Redesigning a nanobody interface on a DUF1059 domain from Psychromonas

The target is a DUF1059 domain-containing protein from Psychromonas, a member of a family whose function is unknown; the chain shown may be only one domain of it. The binder is a nanobody, and both chains are numbered sequentially from their first residue. All structures and effects described here are calculated, the effects from interface scores, and nothing has been measured at the bench.

Target sequence: MKTMTCRQLGGACEQSFQGETLEEIIEQNKLHIVEMMMQQDEQHIEAARKVKVLMEDSEAKRAWFANKQQLFDELPED

Starting nanobody: QVQLQESGGGLVQAGGSLRLSCAKSGRTDGLNVMGWFRQAPGKEREFVAAISLKKNITNYADSVKGRFTILRDKGMNTAYLQMNSLEPEDTAVYYCAAFDLGALGLHVKIFWGQGTQVTVSS

Co-folded model of the target and the binder:
């Protein structure tokens, strides 16, 4: 079990997520982003816009996921 | 061509329970996230809960944590909202939603149900 934050995943806050895999943590962050976007939170909207642009380029998208996987792998166990 | 069919709303006394259901049908490929929102008179629509159907991962608004539980059926076509310890402040029209989300939740296609009234009396 490891912990990552919304900000570490490209978001705007320190909301934390725990998971055994990066994929579990990303899925929790997705649901958090749904909440923030639907509340019209401007900081999360701005952060999401930047990540969205990056995700339109397949090389940048691949690099983003590789970077987050490395970050997850280097984290201590909770 | 996505249909969301909500049911389970009604009138209940404070402290009581209700269970909402929402079934998706039609062209639902890629609709892995479902959720519930609510809108009380004179207020904006607010997030209540969401579930990743395939991963069975959930998120809740702070105001409902510990009282509400979002669940899925085994077929992953229906989301349920179990609402316990209801308070008058929970009175609202509850809307089901299904989301076509991208890798990080950034794709914004949302399908809405028509809503079901929940009324909690003192």
């Amino acid at each position: 079990m490891k912990t990552m934050t919304c900000r570490q995943l490209g978001g705007a806050c320190e909301q934390s997520f725990q998971g055994e895999t990066l994929e579990e943590i990303i899925e929790q962050n997705k649901l958090h982003i749904v909440e923030m976007m639907m509340q019209q939170d401007e900081q999360h909207i701005e952060a999401a816009r930047k990540v969205k642009v990056l995700m339109e380029d397949s090389e940048a998208k691949r690099a983003w996921f590789a970077n987050k996987q490395q970050l997850f792998d280097e984290l201590p166990e909770d | 061509q996505v249909q969301l069919q909500e049911s389970g709303g009604g009138l209940v006394q404070a402290g009581g329970s209700l269970r909402l259901s929402c079934a998706k049908s039609g062209r639902t490929d890629g609709l892995n996230v479902m959720g519930w929102f609510r809108q009380a008179p004179g207020k904006e629509r607010e997030f209540v809960a969401a579930i990743s159907l395939k991963k069975n991962i959930t998120n809740y608004a702070d105001s409902v944590k510990g009282r509400f539980t979002i669940l899925r059926d085994k077929g992953m076509n229906t989301a349920y909202l179990q609402m316990n310890s209801l308070e008058p402040e929970d009175t609202a029209v509850y809307y089901c939603a299904a989301f076509d989300l991208g890798a990080l939740g950034l794709h914004v296609k949302i399908f809405w149900g028509q809503g079901t009234q929940v009324t909690v009396s003192s």

The site on the target is mostly helical. One part is acidic, with E23, E24 and E27, and E35 lies further along the chain. The rest is largely nonpolar, built from L31, I33, V34, M37, M38, A48, V51, M55 and W64, with the loop glycines G10 and G11 beside it. In the starting model, the binder's CDR2 faces mainly the acidic part and its CDR3 mainly the nonpolar part. Each mutant below is compared with the reference, meaning the best design so far.

1. The first mutant carries F99->T in CDR3, and it is predicted to destabilize the complex strongly. In the reference, F99 rests against the target's V34. With threonine the model settles on no reliable pose, so new contacts cannot be read. The likely reason is that a small, partly polar side chain offers V34 much less nonpolar surface than a phenylalanine ring. The reference keeps F99.

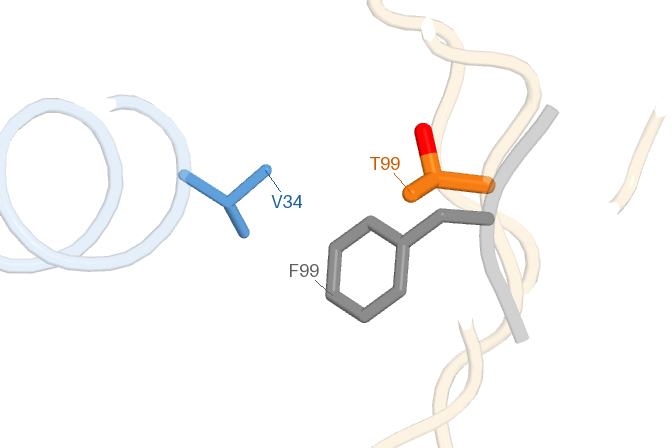
Close-up of F99->T near target residue V34, with the old side chain in gray, the new one in orange and the target's residues in blue. Here and below, any dashes link polar atoms that lie close in one sampled model; the text goes by what most predictions agree on, which may be fewer bonds.

2. Next comes G105->T, also in CDR3, and the modelled interface deteriorates. G105 makes only marginal contact with the target's K30 and I33. Threonine reaches M55, and the backbone of the binder's G102 gains a hydrogen bond to K30. These are gains on paper, so the contacts do not explain the loss. G105 stays in the reference.

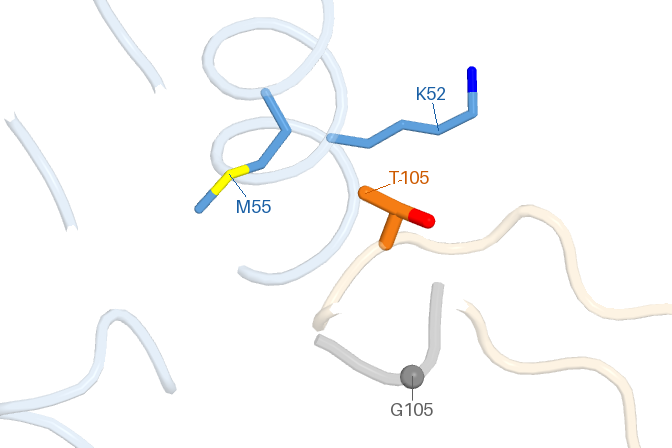
Close-up of G105->T near target residues K52 and M55, with the old binder laid onto the new pose.

3. In CDR2, the double mutant S52->G/I57->L makes computed binding go down sharply. S52 hydrogen-bonds to the target's E27, while I57 lies against E24, E27 and Q28. No dependable pose emerges for the mutant, so neither new side chain can be placed. Glycine has no side chain with which to keep the bond to E27, which may contribute, but the pair cannot be separated here. Neither replacement is kept.

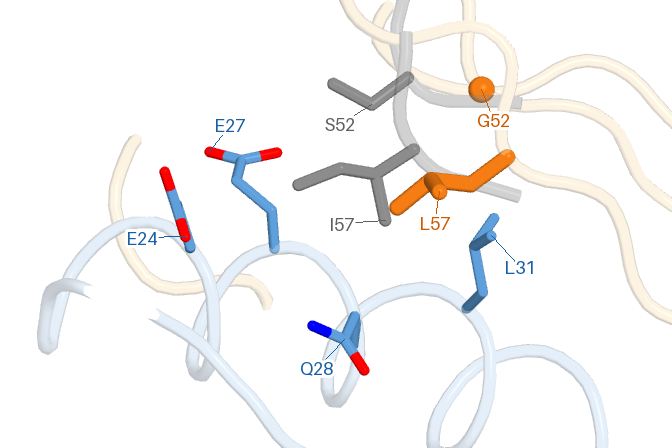
Close-up of S52->G/I57->L near target residues E24, E27, Q28 and L31.

4. K55->L, again in CDR2, is predicted to stabilize the complex. K55 lies along the target's E27; leucine touches both E23 and E27, and the binder's N32 gains a hydrogen bond to E27. It is surprising to see a positive charge given up beside acidic residues. Perhaps leucine fits against the nonpolar parts of the glutamate side chains without the cost of stripping water from a charge. L55 enters the reference.

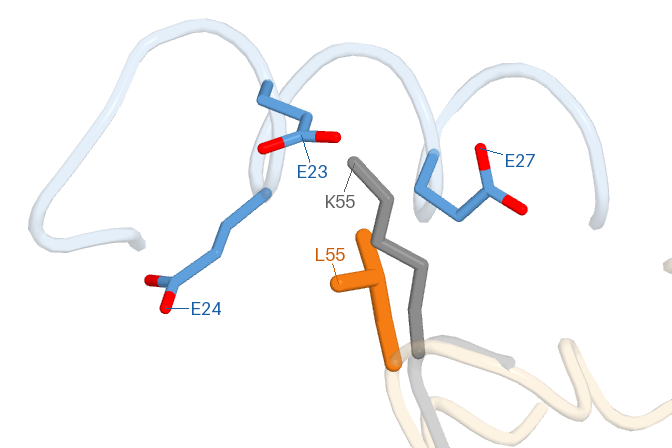
Close-up of K55->L near target residues E23, E24 and E27.

5. With L55 in place, the CDR3 pair L104->F/H107->I makes the modelled interaction stronger. L104 had touched the target's M55, W64 and F65; F104 instead meets L9, G10, G11, I33 and V51. H107 had no lasting contact, whereas I107 lies against V34, M37 and M38. Both changes put more nonpolar surface on a nonpolar site, the probable reason, though their shares cannot be told apart. Both join the reference.

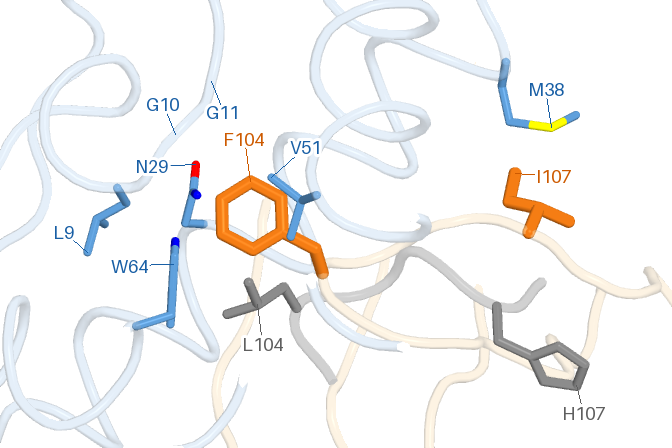
Close-up of L104->F/H107->I near target residues L9, G10, G11, N29, M38, V51 and W64.

6. Replacement I57->T in CDR2 weakens the modelled interaction. I57 covers the target's E24, E27 and Q28; threonine keeps E27 and Q28, loses E24 and picks up L31. Elsewhere, the binder's L106 gains A48. The number of neighbors hardly changes, so the smaller nonpolar surface of threonine is the likelier cause. I57 remains.

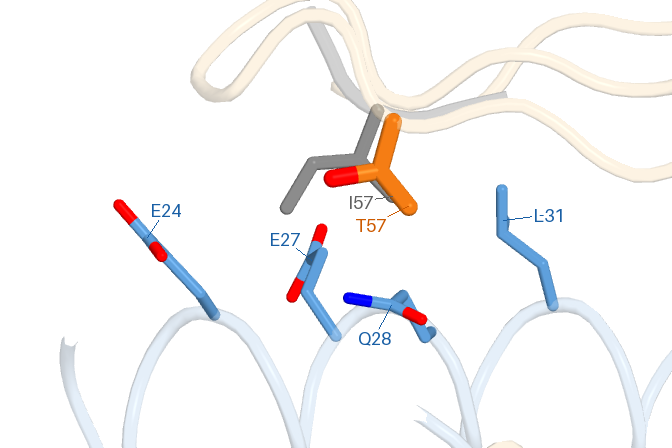
Close-up of I57->T near target residues E24, E27, Q28 and L31.

7. The mutant L55->K/I107->H is predicted to destabilize the complex by a wide margin. K55 forms salt bridges with the target's E23 and E27, yet the hydrogen bond from N32 to E27 disappears. H107 loses the steady contacts that I107 made with V34, M37 and M38. The new salt bridges evidently do not make up for what is lost in the model, although the two replacements were not tested apart. The reference keeps L55 and I107.

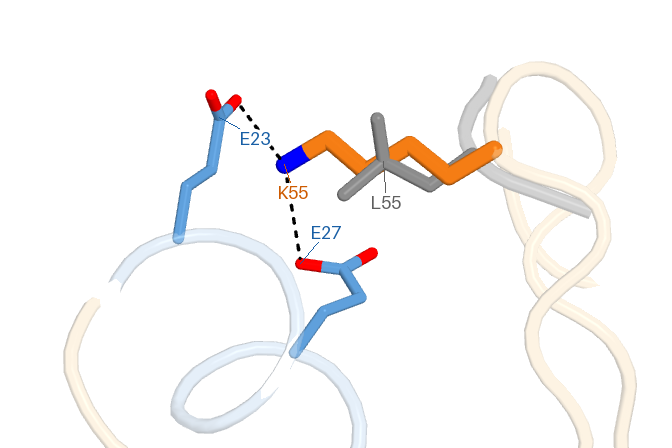
Close-up of L55->K near target residues E23 and E27.

8. S52->G, now on its own in CDR2, lowers computed binding. The serine's hydrogen bond to the target's E27 is gone, and G52 only grazes L31. N32 also loses its bond to E27, and F104 loses L9. A new salt bridge from the binder's K54 to E23 does not compensate. Loss of the polar side chain at E27 is the simplest explanation. S52 stays.

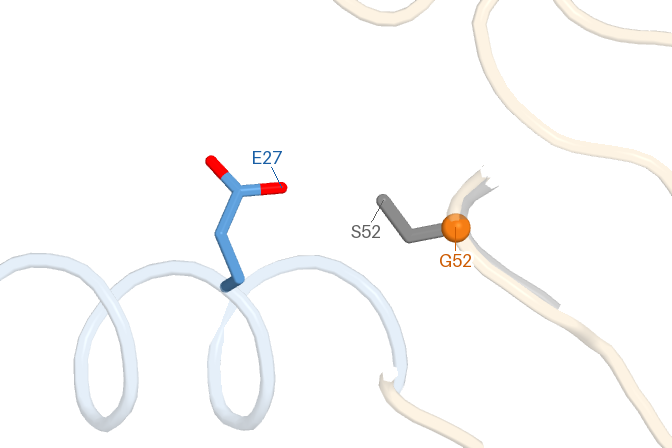
Close-up of S52->G near target residue E27.

9. In the CDR2 mutant I51->R/S52->T, the modelled interface deteriorates. T52 keeps the hydrogen bond to the target's E27 and adds contact with L31, while position 51 makes only slight contact with L31 before and after. Meanwhile N32 loses its bond to E27, F104 loses L9 and I107 loses M38. These distant losses may matter, but the local contacts do not show which replacement is responsible. Neither is carried forward.

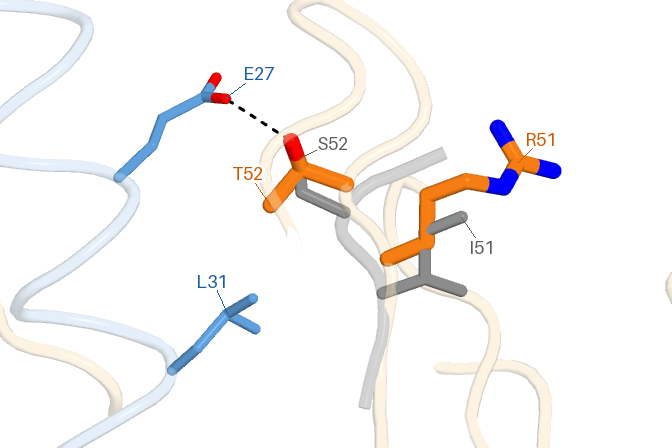
Close-up of I51->R/S52->T near target residues E27 and L31.

10. V33->L/L55->K, joining CDR1 and CDR2, sharply weakens the modelled interaction. L33 still lies on the target's L31, as V33 did, and K55 still touches E27 but no longer E23. Less contact at position 55 may play a part, but the contacts do not account for so large a drop, and the two effects remain entangled. The reference keeps V33 and L55.

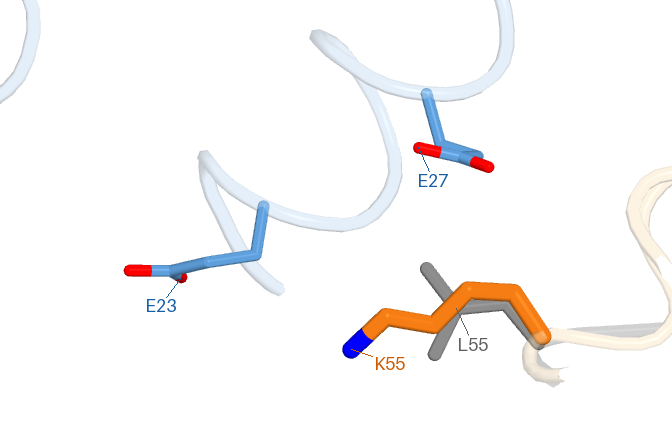
Close-up of L55->K near target residues E23 and E27.

11. The mutant K54->S/F99->A is predicted to destabilize the complex severely. K54, in CDR2, has no steady contact in the reference, and neither does S54 in the mutant. In CDR3, F99 touches the target's V34 and M38, while A99 reaches neither. The missing aromatic ring is the more visible loss, though the pairing prevents a firm assignment. F99 and K54 are retained.

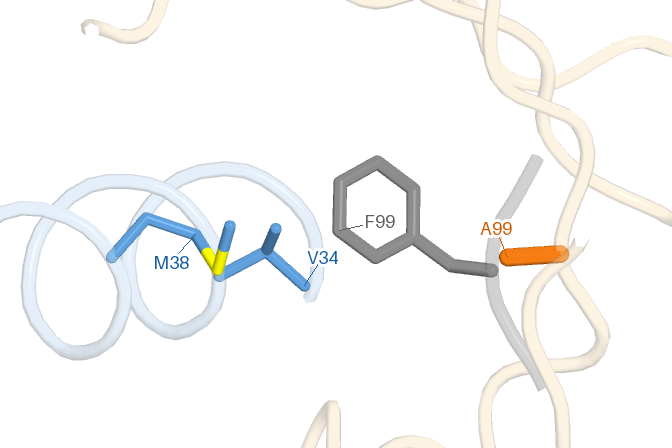
Close-up of F99->A near target residues V34 and M38.

12. F99->Y brings computed binding down, though less drastically than the alanine mutant. Tyrosine keeps the ring and its contact with the target's V34 but loses M38; I107 loses M38 as well, and N32 its bond to E27. The added hydroxyl is probably unwelcome beside nonpolar side chains. F99 holds its place in the reference.

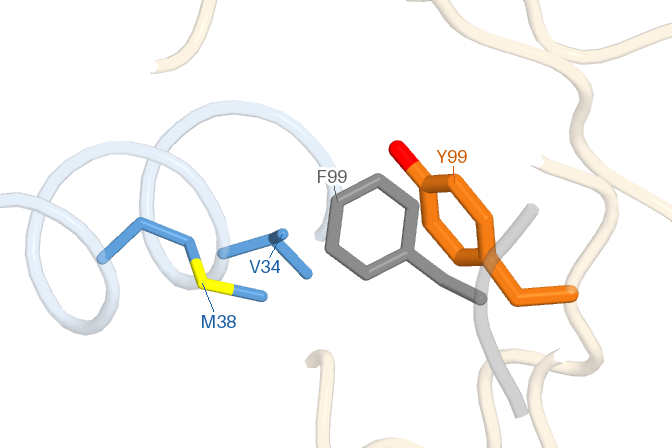
Close-up of F99->Y near target residues V34 and M38.

13. With L106->W in CDR3, the modelled interface improves. L106 touches the target's M37 and K52; tryptophan keeps both and adds A48. Its larger aromatic surface probably covers more of this mixed patch, where a lysine borders nonpolar residues. W106 becomes part of the reference.

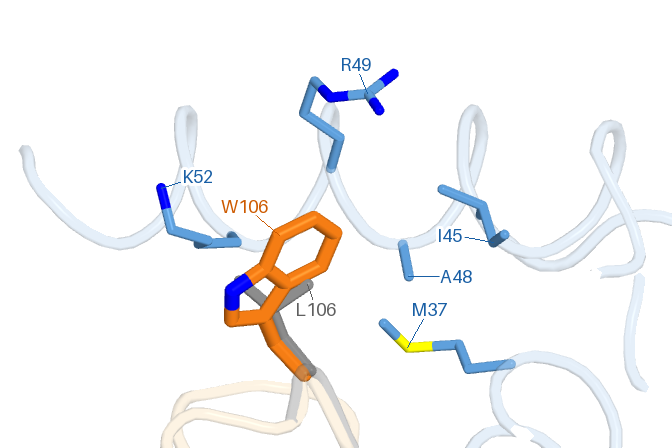
Close-up of L106->W near target residues M37, I45, A48, R49 and K52.

14. I107->L, a replacement by an isomer, weakens the modelled interaction. I107 sits firmly against the target's V34, M37 and M38, whereas L107 makes only loose contact with the same three. Since the two side chains are about equally nonpolar, the difference probably lies in their shape. I107 stays.

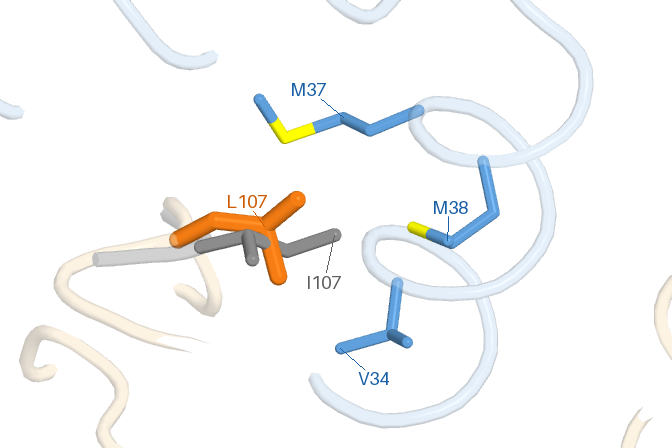
Close-up of I107->L near target residues V34, M37 and M38.

15. The CDR3 double mutant L101->G/F104->G causes a large predicted loss of stability. L101 had touched the target's K30 and V34, and F104 a broad group: L9, G10, G11, I33, A48, V51 and W64. G101 has no steady contact and G104 very little. Removing two nonpolar side chains at once likely uncovers much of the site, though the share of each is unknown. L101 and F104 are kept in the reference.

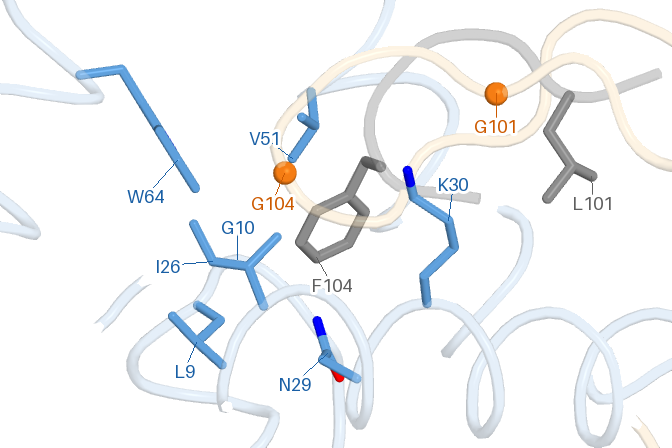
Close-up of L101->G/F104->G near target residues L9, G10, I26, N29, K30, V51 and W64.

16. N59->S, in CDR2, leaves computed binding essentially unchanged. Serine keeps contact with the target's L31 but loses the asparagine's hydrogen bond to E35, while W106 gains contact with I45. That bond therefore seems to contribute little in the model, or its loss is offset elsewhere. With no clear gain, N59 stays in the reference.

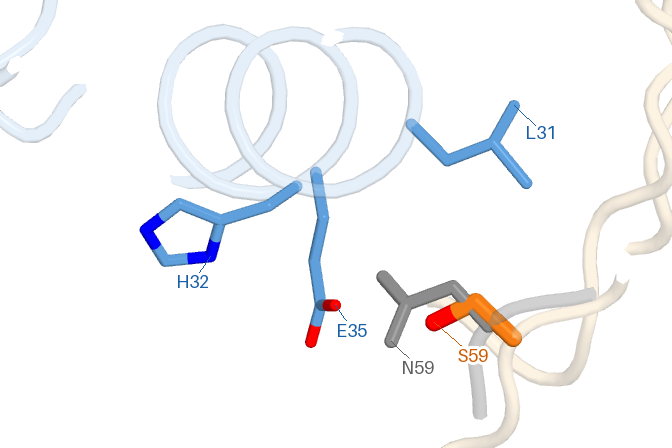
Close-up of N59->S near target residues L31, H32 and E35.

The best design overall is thus the reference carrying K55->L, L104->F, L106->W and H107->I, and its predicted binding is far better than that of the starting nanobody.

Final nanobody: QVQLQESGGGLVQAGGSLRLSCAKSGRTDGLNVMGWFRQAPGKEREFVAAISLKLNITNYADSVKGRFTILRDKGMNTAYLQMNSLEPEDTAVYYCAAFDLGAFGWIVKIFWGQGTQVTVSS

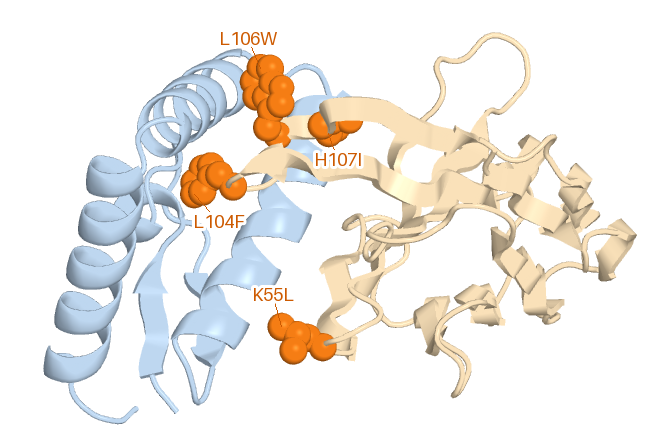
The whole final complex, with the target in pale blue, the binder in pale orange and the side chains that differ from the start as orange spheres.

What this target wants from a binder, as far as the predictions show, is a nonpolar CDR3 beside a CDR2 that meets the glutamates with more than charge. Position 99 favors phenylalanine: threonine and tyrosine each do worse, as does alanine when paired with another change. At 107, isoleucine is preferred to leucine, and histidine appears only in weaker designs. Tryptophan beats leucine at 106. A large aromatic at 104 looks favorable, but it was never tested alone.

In CDR2, leucine at 55 is favored over lysine despite the acidic neighbors, isoleucine at 57 over threonine, and serine at 52 over glycine, probably for its bond to E27. Position 59 tolerates serine. The predictions advise against trimming or adding polarity to the side chains that meet V34, M37 and M38, against replacing G105 with threonine, and against assuming that a new salt bridge or extra contact will bring stronger predicted binding.